The target was an HTH merR-type domain-containing protein.

Target sequence: MKPSLLKQLLDSDHLLIGISELSEMSGTSPRQLRYWEEKGWITSVPDKTHAARRYRLPTVVKVELIKYYLDEGFTLKKAAEKADERIKKVHHIRKVLSKSLRDIEIIDDRFTVFSINHFEPNQERLVILHDGKKDTLHYRIFASDQTASYADLCEELK

Starting binder sequence: MKKKIIRKILRPLARRLRDYLGFMFFDDDDPGMKRFAERLIFKLLRVLERRLERMFDDDDDDDD

A model of the two together, with the target as the first chain:
Amino acid sequence: MKPSLLKQLLDSDHLLIGISELSEMSGTSPRQLRYWEEKGWITSVPDKTHAARRYRLPTVVKVELIKYYLDEGFTLKKAAEKADERIKKVHHIRKVLSKSLRDIEIIDDRFTVFSINHFEPNQERLVILHDGKKDTLHYRIFASDQTASYADLCEELK
Amino acid sequence: MKKKIIRKILRPLARRLRDYLGFMFFDDDDPGMKRFAERLIFKLLRVLERRLERMFDDDDDDDD
């Protein structure tokens, strides 16, 4: 229950990588990295002290993705677009999931149950149940104000 | 020893990096992206190892 140091090291605000270190890591020269920043494809941490440029973890991942796509033969502009599209897709999916999933429970060491709440048009709730023994997914829809018993659902599926 | 402690920290960190970056490539059938993700995890772990080594060396001044 002490994830604080690990979380802090992985937090985008605590793990900063300097331009020289990023250049060595990615094989992208500092001149190229500054050029990519001028074009708006990557962003360094704002510098109030005139210190060397530093980069947060998501930017480091983007630099590496750009290099991956360049090695695949894409132009720099296309590589930057593809890297950005992938990063944006992942961020969007994470945001949508974090807002959508509710009430996660594990029942009888067998069932994982959670809900997706208040979807349109009627603000209904979708309950998703995974039976870990049979490896099956089951779905139920409830009205916004309807009470659902996860235990009853699990018993029904036994 | 400092290296033993650092390795104990790096093991769970490697798992978290795998989970974090693995999500970026979720549902991707491209073997190249899987290899890319593994290489990136390795590169990041080396960066973190160096940072941890510097942190322990700063706390242990009378050895050097």

All structures and binding changes described here were computed predictions, not measurements.

## Design 1

F23E, F36M, L40G and L44I altered four hydrophobic binder residues. Phe23 had touched target Val90, Ile93, Arg94 and Leu97, while the other three, on the second helix, covered target Met25, Leu57, Val61, Glu64, Leu65 and Tyr68. Adding these swaps was predicted to make binding much weaker. No reliable pose emerged, probably because packing was disturbed on both helices at once.

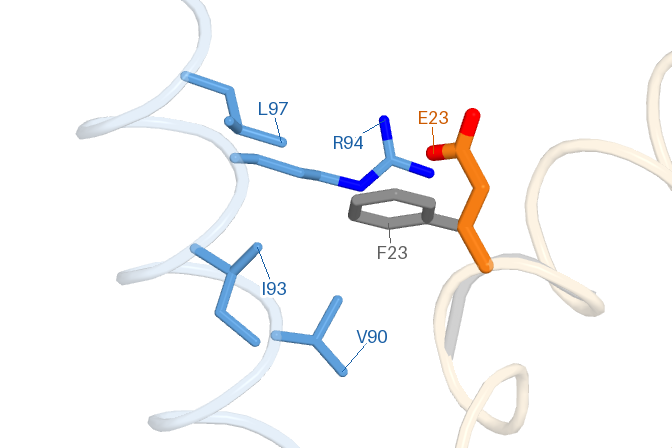
F23E, overlaid on the parent's pose, near target Val90, Ile93, Arg94 and Leu97 (old side chain gray, new orange, target blue). In every panel, a dashed line is a polar contact in that particular model; only those that persist from model to model count as bonds in the text.

## Design 2

F23E was paired with L52I, at a binder position lacking steady target contact. The variant underperformed the parent sequence in predicted binding. Glu23 formed a salt bridge with target Arg94 but gave up the packing on Val90, Ile93 and Leu97, suggesting that a charge suited this largely nonpolar patch poorly.

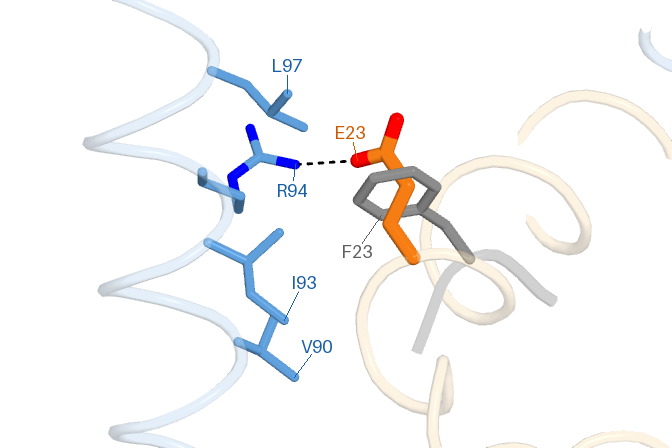
F23E beside target Val90, Ile93, Arg94 and Leu97.

## Design 3

G32R and F36L replaced binder Gly32, which grazed target Tyr68, and Phe36, which lay against target Glu64, Leu65 and Tyr68. The predicted consequence was weakened binding. Arg32 packed on target Tyr68 and paired with Glu72, but Leu36 retained only Tyr68, and binder Lys43 lost its salt bridge to target Glu64. Leucine probably covered this surface less well than an aromatic ring.

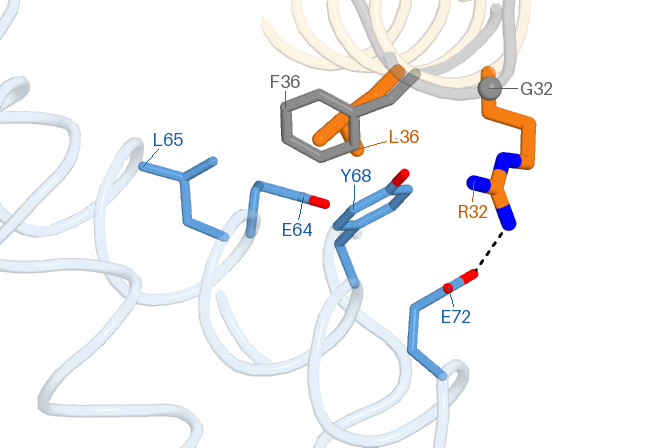
F36L and G32R near target Glu64, Leu65, Tyr68 and Glu72.

## Design 4

M24F and F36W changed binder Met24, which touched target Val61 and Val90, and the neighboring interface residue Phe36. The modelled complex bound more tightly than the parent's. Phe24 added target Leu65, Arg86 and Ile87, with a backbone hydrogen bond to Arg86. Trp36 added target Val61 and a hydrogen bond to the Glu64 backbone. The larger side chains apparently filled the space between two target helices more completely. Both swaps were carried forward.

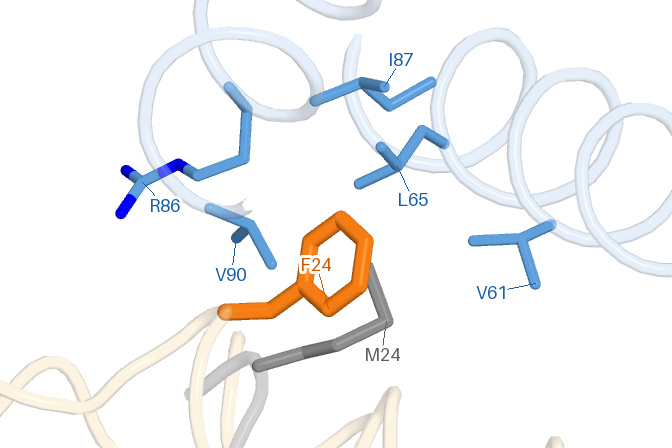
M24F among target Val61, Leu65, Arg86, Ile87 and Val90.

## Design 5

R16F, F23Y, D27E and W36D came next. In the binder, Arg16 had hydrogen-bonded to the target Leu10 backbone, Asp27 had paired with target Lys89, and Phe23 and Trp36 had supplied aromatic packing. Taking on these swaps gave a large predicted loss of binding, without a dependable pose. Asp36 was a plausible cause, since it put a small acid near target Glu64 and Leu65.

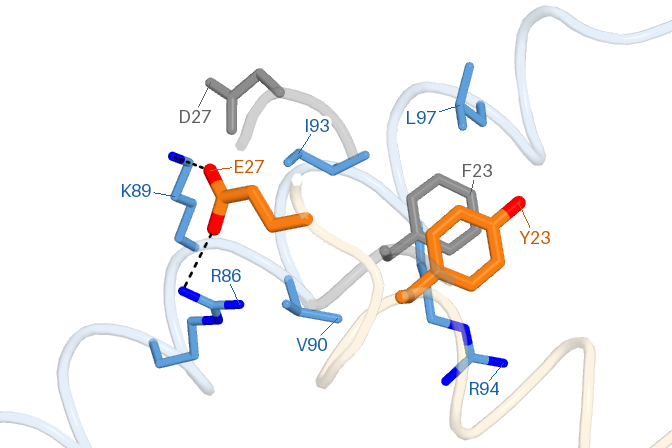
F23Y and D27E near target Arg86, Lys89, Val90, Ile93 and Arg94.

## Design 6

F23P, F25A, K43R and L48V were combined. Binder Phe23 still covered the patch around target Val90, Phe25 no longer had a steady partner, Lys43 engaged target Met25 and Glu64, and Leu48 touched target Leu15. Adding these swaps was expected to tighten binding.

Pro23 kept only target Val90, Arg43 preserved the lysine's interactions, and Val48 shifted to target Leu9. Binder Tyr20 gained packing on target Leu57 and a backbone hydrogen bond to Arg94. Proline may have reshaped the end of the first helix favorably, although no swap was isolated. All four entered the parent sequence.

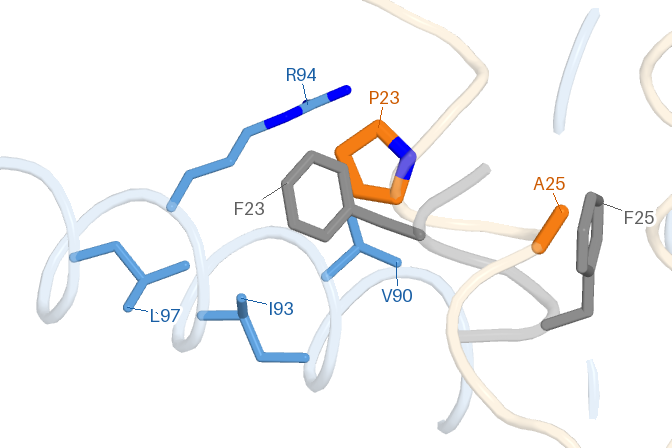
F23P and F25A near target Val90, Ile93, Arg94 and Leu97.

## Design 7

L17I and R51E replaced binder Leu17, which brushed target Leu57, and Arg51, which paired with target Glu21 and hydrogen-bonded to the Leu16 backbone. Predicted binding fell far below that of the parent sequence. Ile17 reached target Leu15, but Glu51 sat close to target Glu21, probably turning attraction into repulsion.

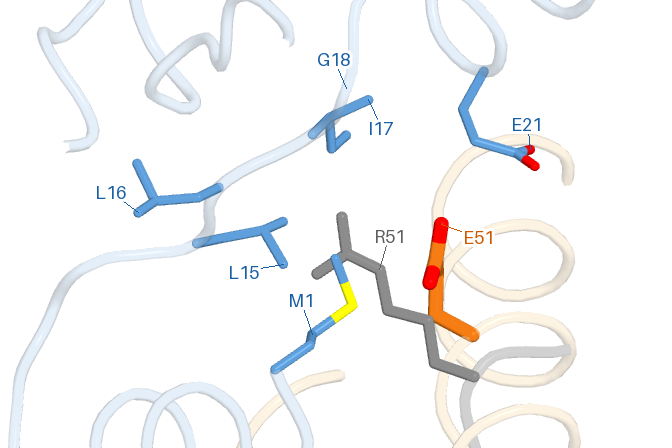
R51E beside target Leu15, Leu16, Ile17 and Glu21.

## Design 8

D19L, F24A, R50Q and R51V altered the binder's non-contacting Asp19, its closely packed Phe24, and the arginines paired with target Glu24 and Glu21. The computed consequence was greatly weakened binding. The pose was uncertain, plausibly because a central ring and two salt bridges had been removed together.

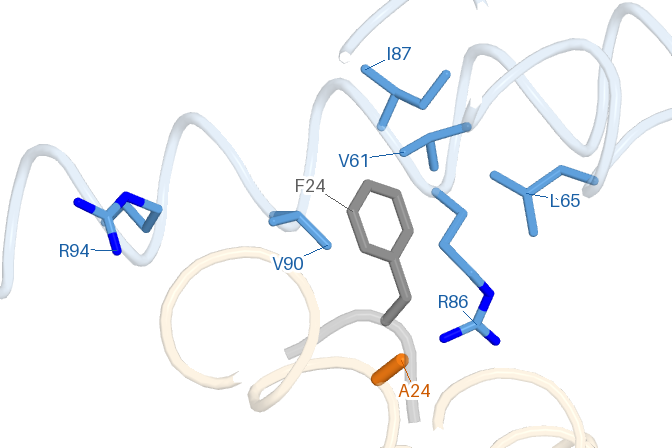
F24A among target Val61, Leu65, Arg86, Ile87 and Val90.

## Design 9

I9V, L40I, L44M and R50Y were introduced. Binder Ile9 had touched target Met1 and Leu6; Leu40, target Val61 and Glu64; Leu44, target Ile17, Met25 and Leu57; and Arg50, target Glu24. The modelled complex bound less tightly than the parent's. Val9 traded target Leu6 for Leu9, Ile40 lost target Val61, and Met44 added target Leu15. Tyr50 had no steady partner, so the missing salt bridge may have contributed.

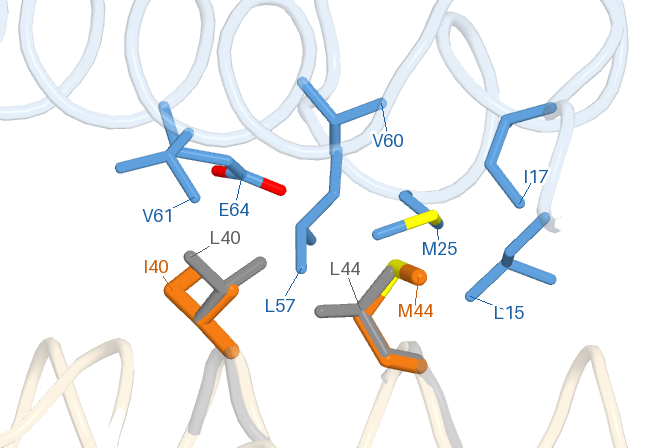
L44M and L40I near target Leu15, Ile17, Met25, Leu57, Val61 and Glu64.

## Design 10

D27P, V48W, R50K and R51E changed binder Val48, which touched target Leu9, and the binder's salt-bridge partners for target Lys89, Glu24 and Glu21. Adopting them led to a large predicted loss of binding. Pro27 packed on target Lys89 and Ile93, and Trp48 on target Leu15, but neither Lys50 nor Glu51 held a contact. The added packing apparently could not replace three charge pairs.

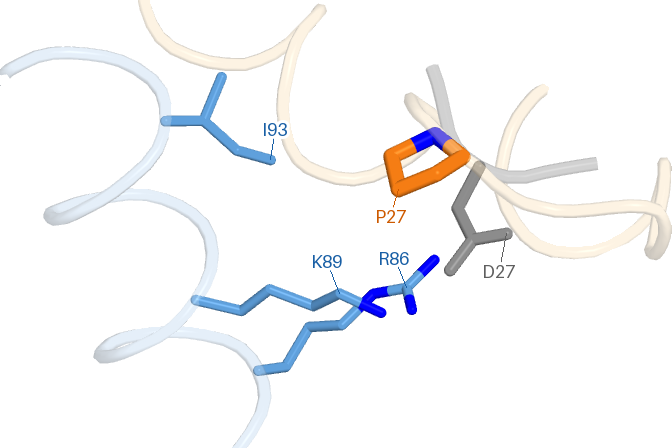
D27P beside target Arg86, Lys89 and Ile93.

## Design 11

The swaps were R16H, D30Y, M33Q and L52M. Binder Arg16 and Asp30 had hydrogen-bonded to target Leu10 and Tyr68, Met33 had rested on target Leu65, Tyr68 and Arg86, and Leu52 on target Leu9. Adding them was predicted to make binding much weaker. Met52 kept its contact, but His16 and Gln33 disengaged and Tyr30 only grazed target Tyr69. Losing both hydrogen bonds and the methionine's nonpolar packing probably loosened the interface.

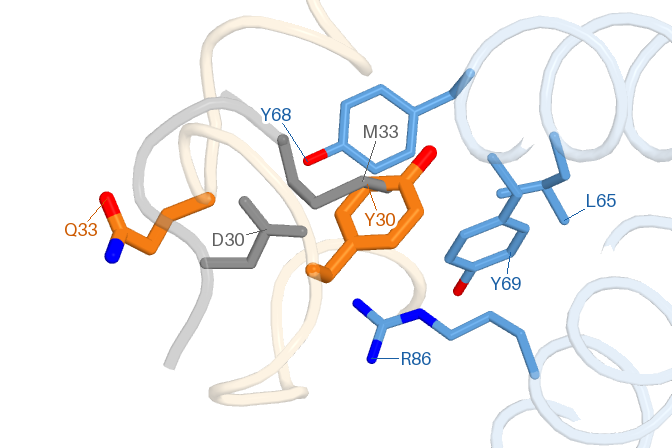
D30Y and M33Q near target Leu65, Tyr68, Tyr69 and Arg86.

## Design 12

D28E, W36F, R39E and D59A altered three binder positions without steady contacts and returned Trp36 to phenylalanine. Predicted binding roughly matched that of the parent sequence, which was retained. Phe36 kept target Glu64, Leu65 and Tyr68, losing Val61 and the hydrogen bond. Either ring therefore seemed adequate, hinting that Phe24 had mattered more in Design 4.

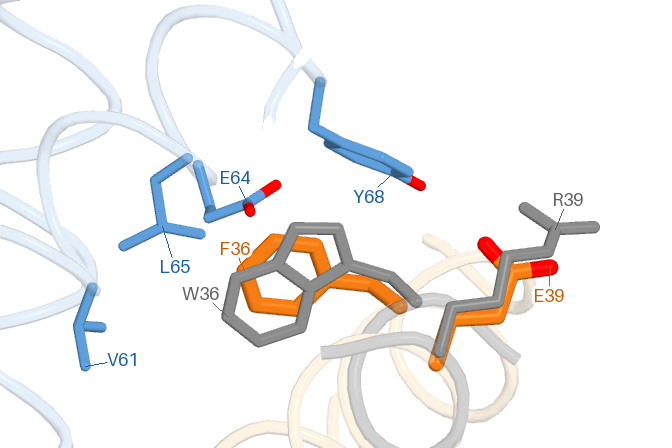
W36F and R39E near target Val61, Glu64, Leu65 and Tyr68.

## Design 13

L13F, D27R, D28A and L52K replaced binder Leu13, Asp27 and Leu52, which contacted target Leu10, Lys89 and Leu9 respectively, and the unpaired Asp28. The expected consequence was weakened binding. Phe13 moved to target Leu9, Lys52 disengaged, and Arg27 and Ala28 only brushed target Arg86. A positive loop residue probably suited this basic part of the target poorly.

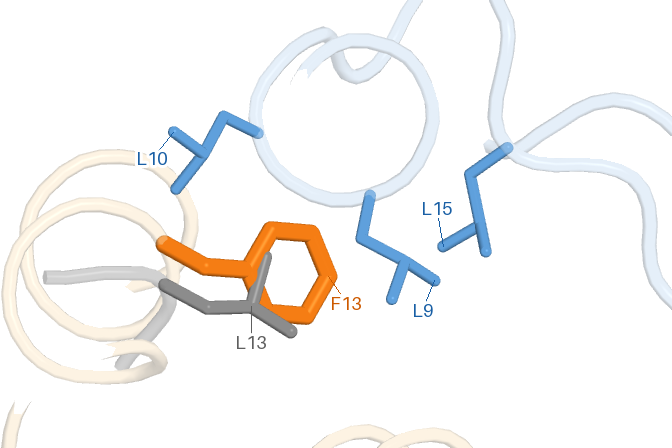
L13F beside target Leu9, Leu10 and Leu15.

## Design 14

I9M, F24W, L40P and L52Q changed the binder's central Phe24 and Leu40, together with Ile9 and Leu52, which lay against the target's N-terminal region. The modelled complex bound far less tightly than the parent's and had no reliable pose. Proline likely disrupted the middle of the second helix, and tryptophan may have been too bulky for position 24.

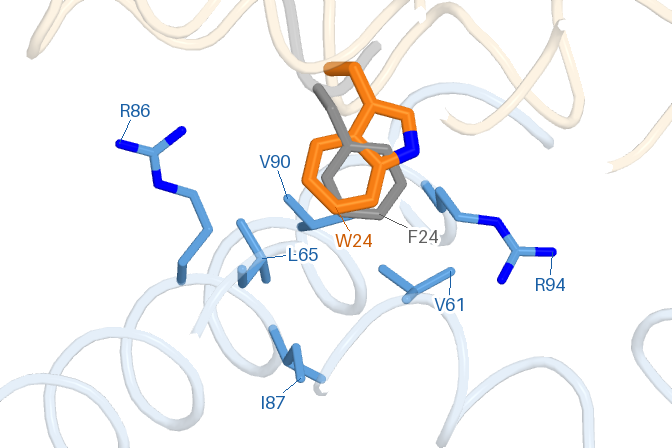
F24W among target Val61, Leu65, Arg86, Ile87 and Val90.

## Design 15

F24V, D30W, R43D and V48Y replaced binder Phe24, along with Asp30 at target Tyr68, Arg43 at target Met25 and Glu64, and Val48 at target Leu9. Taking them on produced a large predicted loss of binding. No pose could be trusted, but valine probably underfilled the phenylalanine's site, and Asp43 would have faced a like charge in target Glu64.

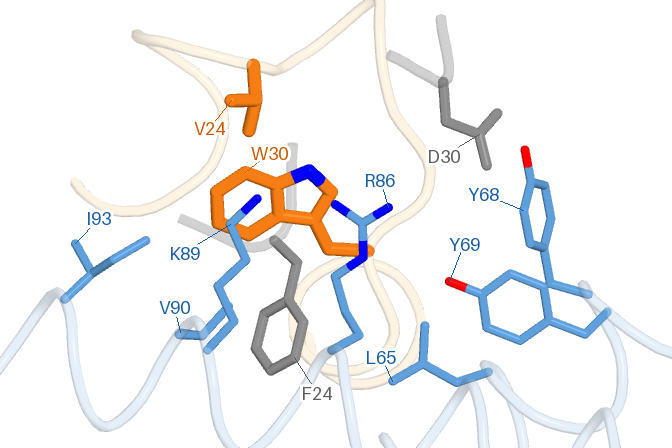
F24V and D30W, overlaid on the parent's pose, near target Leu65, Tyr68, Arg86 and Val90.

## Design 16

R16I, L21I, F24Y and L44A altered binder Arg16 at target Leu10, Leu21 at target Val61, the central Phe24, and Leu44 at target Ile17, Met25 and Leu57. Adding them was expected to weaken binding. Tyr24 kept most of the ring's contacts, whereas Ile21 and Ala44 barely reached the target, and Ile16 exchanged a hydrogen bond for packing on target Leu6. Thinner packing and the missing bond were plausible causes.

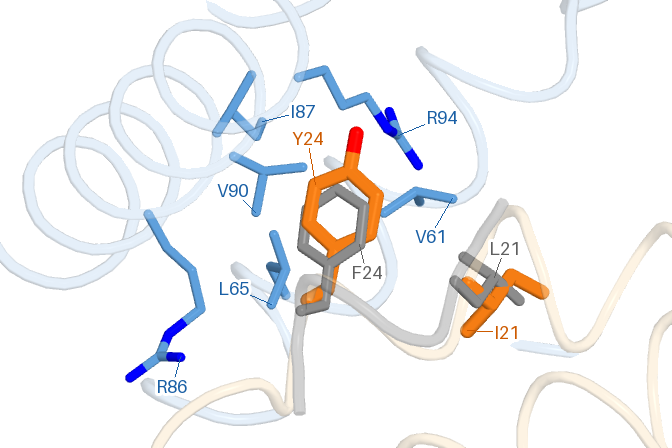
F24Y and L21I near target Val61, Leu65, Arg86, Ile87 and Val90.

## Design 17

L13F, L40K, R43E and L44Y changed binder Leu13, at target Leu10, and three second-helix residues facing the region around target Met25, Val61 and Glu64. The variant greatly underperformed the parent sequence in predicted binding, and its placement was uncertain. Lys40 would have brought charge against target Val61, while Glu43 probably repelled target Glu64.

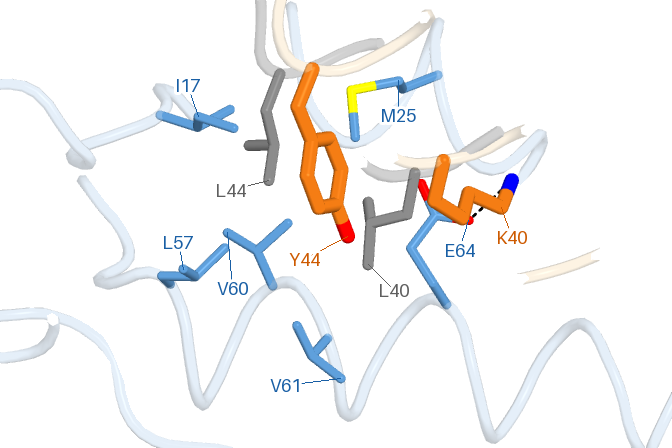
L44Y and L40K near target Ile17, Met25, Leu57, Val61 and Glu64.

## Design 18

L17V and D28Y replaced binder Leu17, which skimmed target Leu57, and Asp28, which had no steady partner. The computed consequence was weakened binding. Neither new residue held a target contact, so direct interactions explained little. Binder Met33 and Trp36 lost some packing, suggesting an indirect shift.

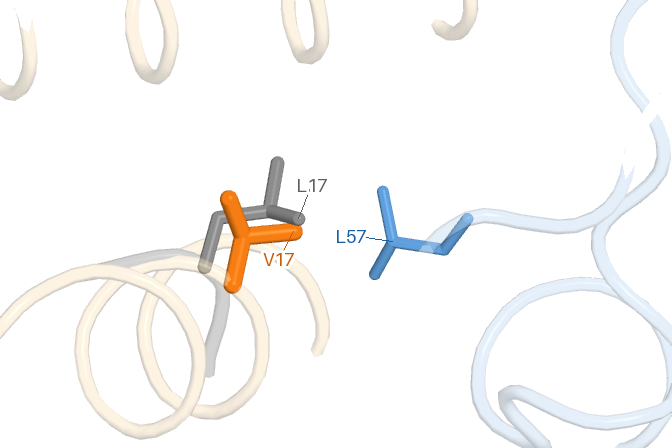
L17V beside target Leu57.

## Design 19

A14R, L40V, R51K and D59L altered two non-contacting binder positions, plus Leu40 at target Val61 and Glu64, and Arg51 at target Leu16 and Glu21. The modelled complex bound more tightly than the parent's. Val40 kept only target Glu64, Lys51 kept only the salt bridge, and Arg14 and Leu59 had no steady partners. These contacts did not explain the gain, although binder Tyr20 newly reached target Val61 and binder Val48 reached target Leu15. All four swaps were kept.

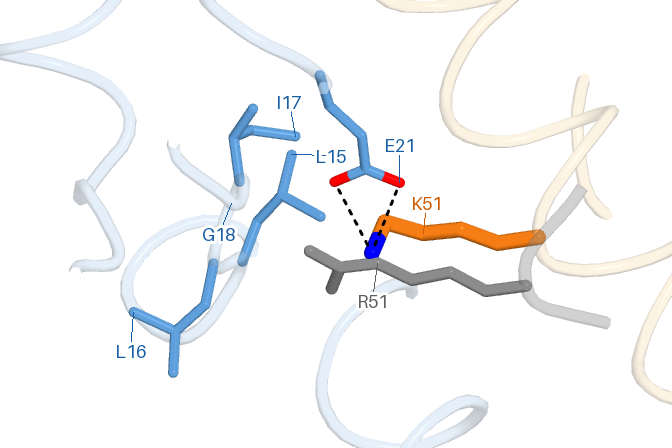
R51K beside target Leu15, Leu16, Ile17 and Glu21.

## The resulting binder

Design 19 was the best overall, combining its swaps with those of Designs 4 and 6. Its interface was modelled with confidence, and its predicted binding far exceeded that of the starting binder.

Final binder sequence: MKKKIIRKILRPLRRRLRDYLGPFAFDDDDPGMKRWAERVIFRLLRVVERKLERMFDDLDDDDD

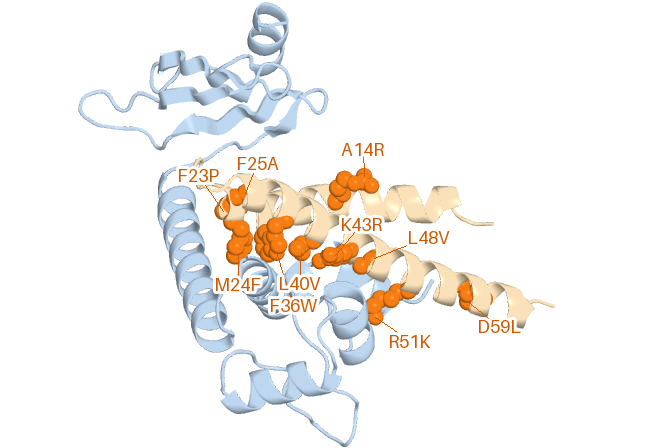
The final complex, with the target pale blue, the binder pale orange and side chains differing from the start as orange spheres.

Because swaps always came in groups, preferences at single positions were inferences. The predictions favored an aromatic core in the binder: phenylalanine at 24, among target Val61, Leu65, Arg86, Ile87 and Val90, and tryptophan or phenylalanine at 36, against target Glu64, Leu65 and Tyr68. Binder Tyr20, Met33 and Leu44 extended this packing, while proline at 23 and valine at 40 and 48 sufficed.

Around that core, the predictions favored complementary charge. Binder Arg43, Arg50 and lysine or arginine at 51 met target Glu64, Glu24 and Glu21, and binder Asp27 met target Arg86 and Lys89. Binder Arg16 and Asp30 added hydrogen bonds to target Leu10 and Tyr68. The choices to avoid, by these predictions, were acids at binder positions 23, 36, 43 and 51, small side chains or tryptophan at 24, and glycine, proline or lysine at 40.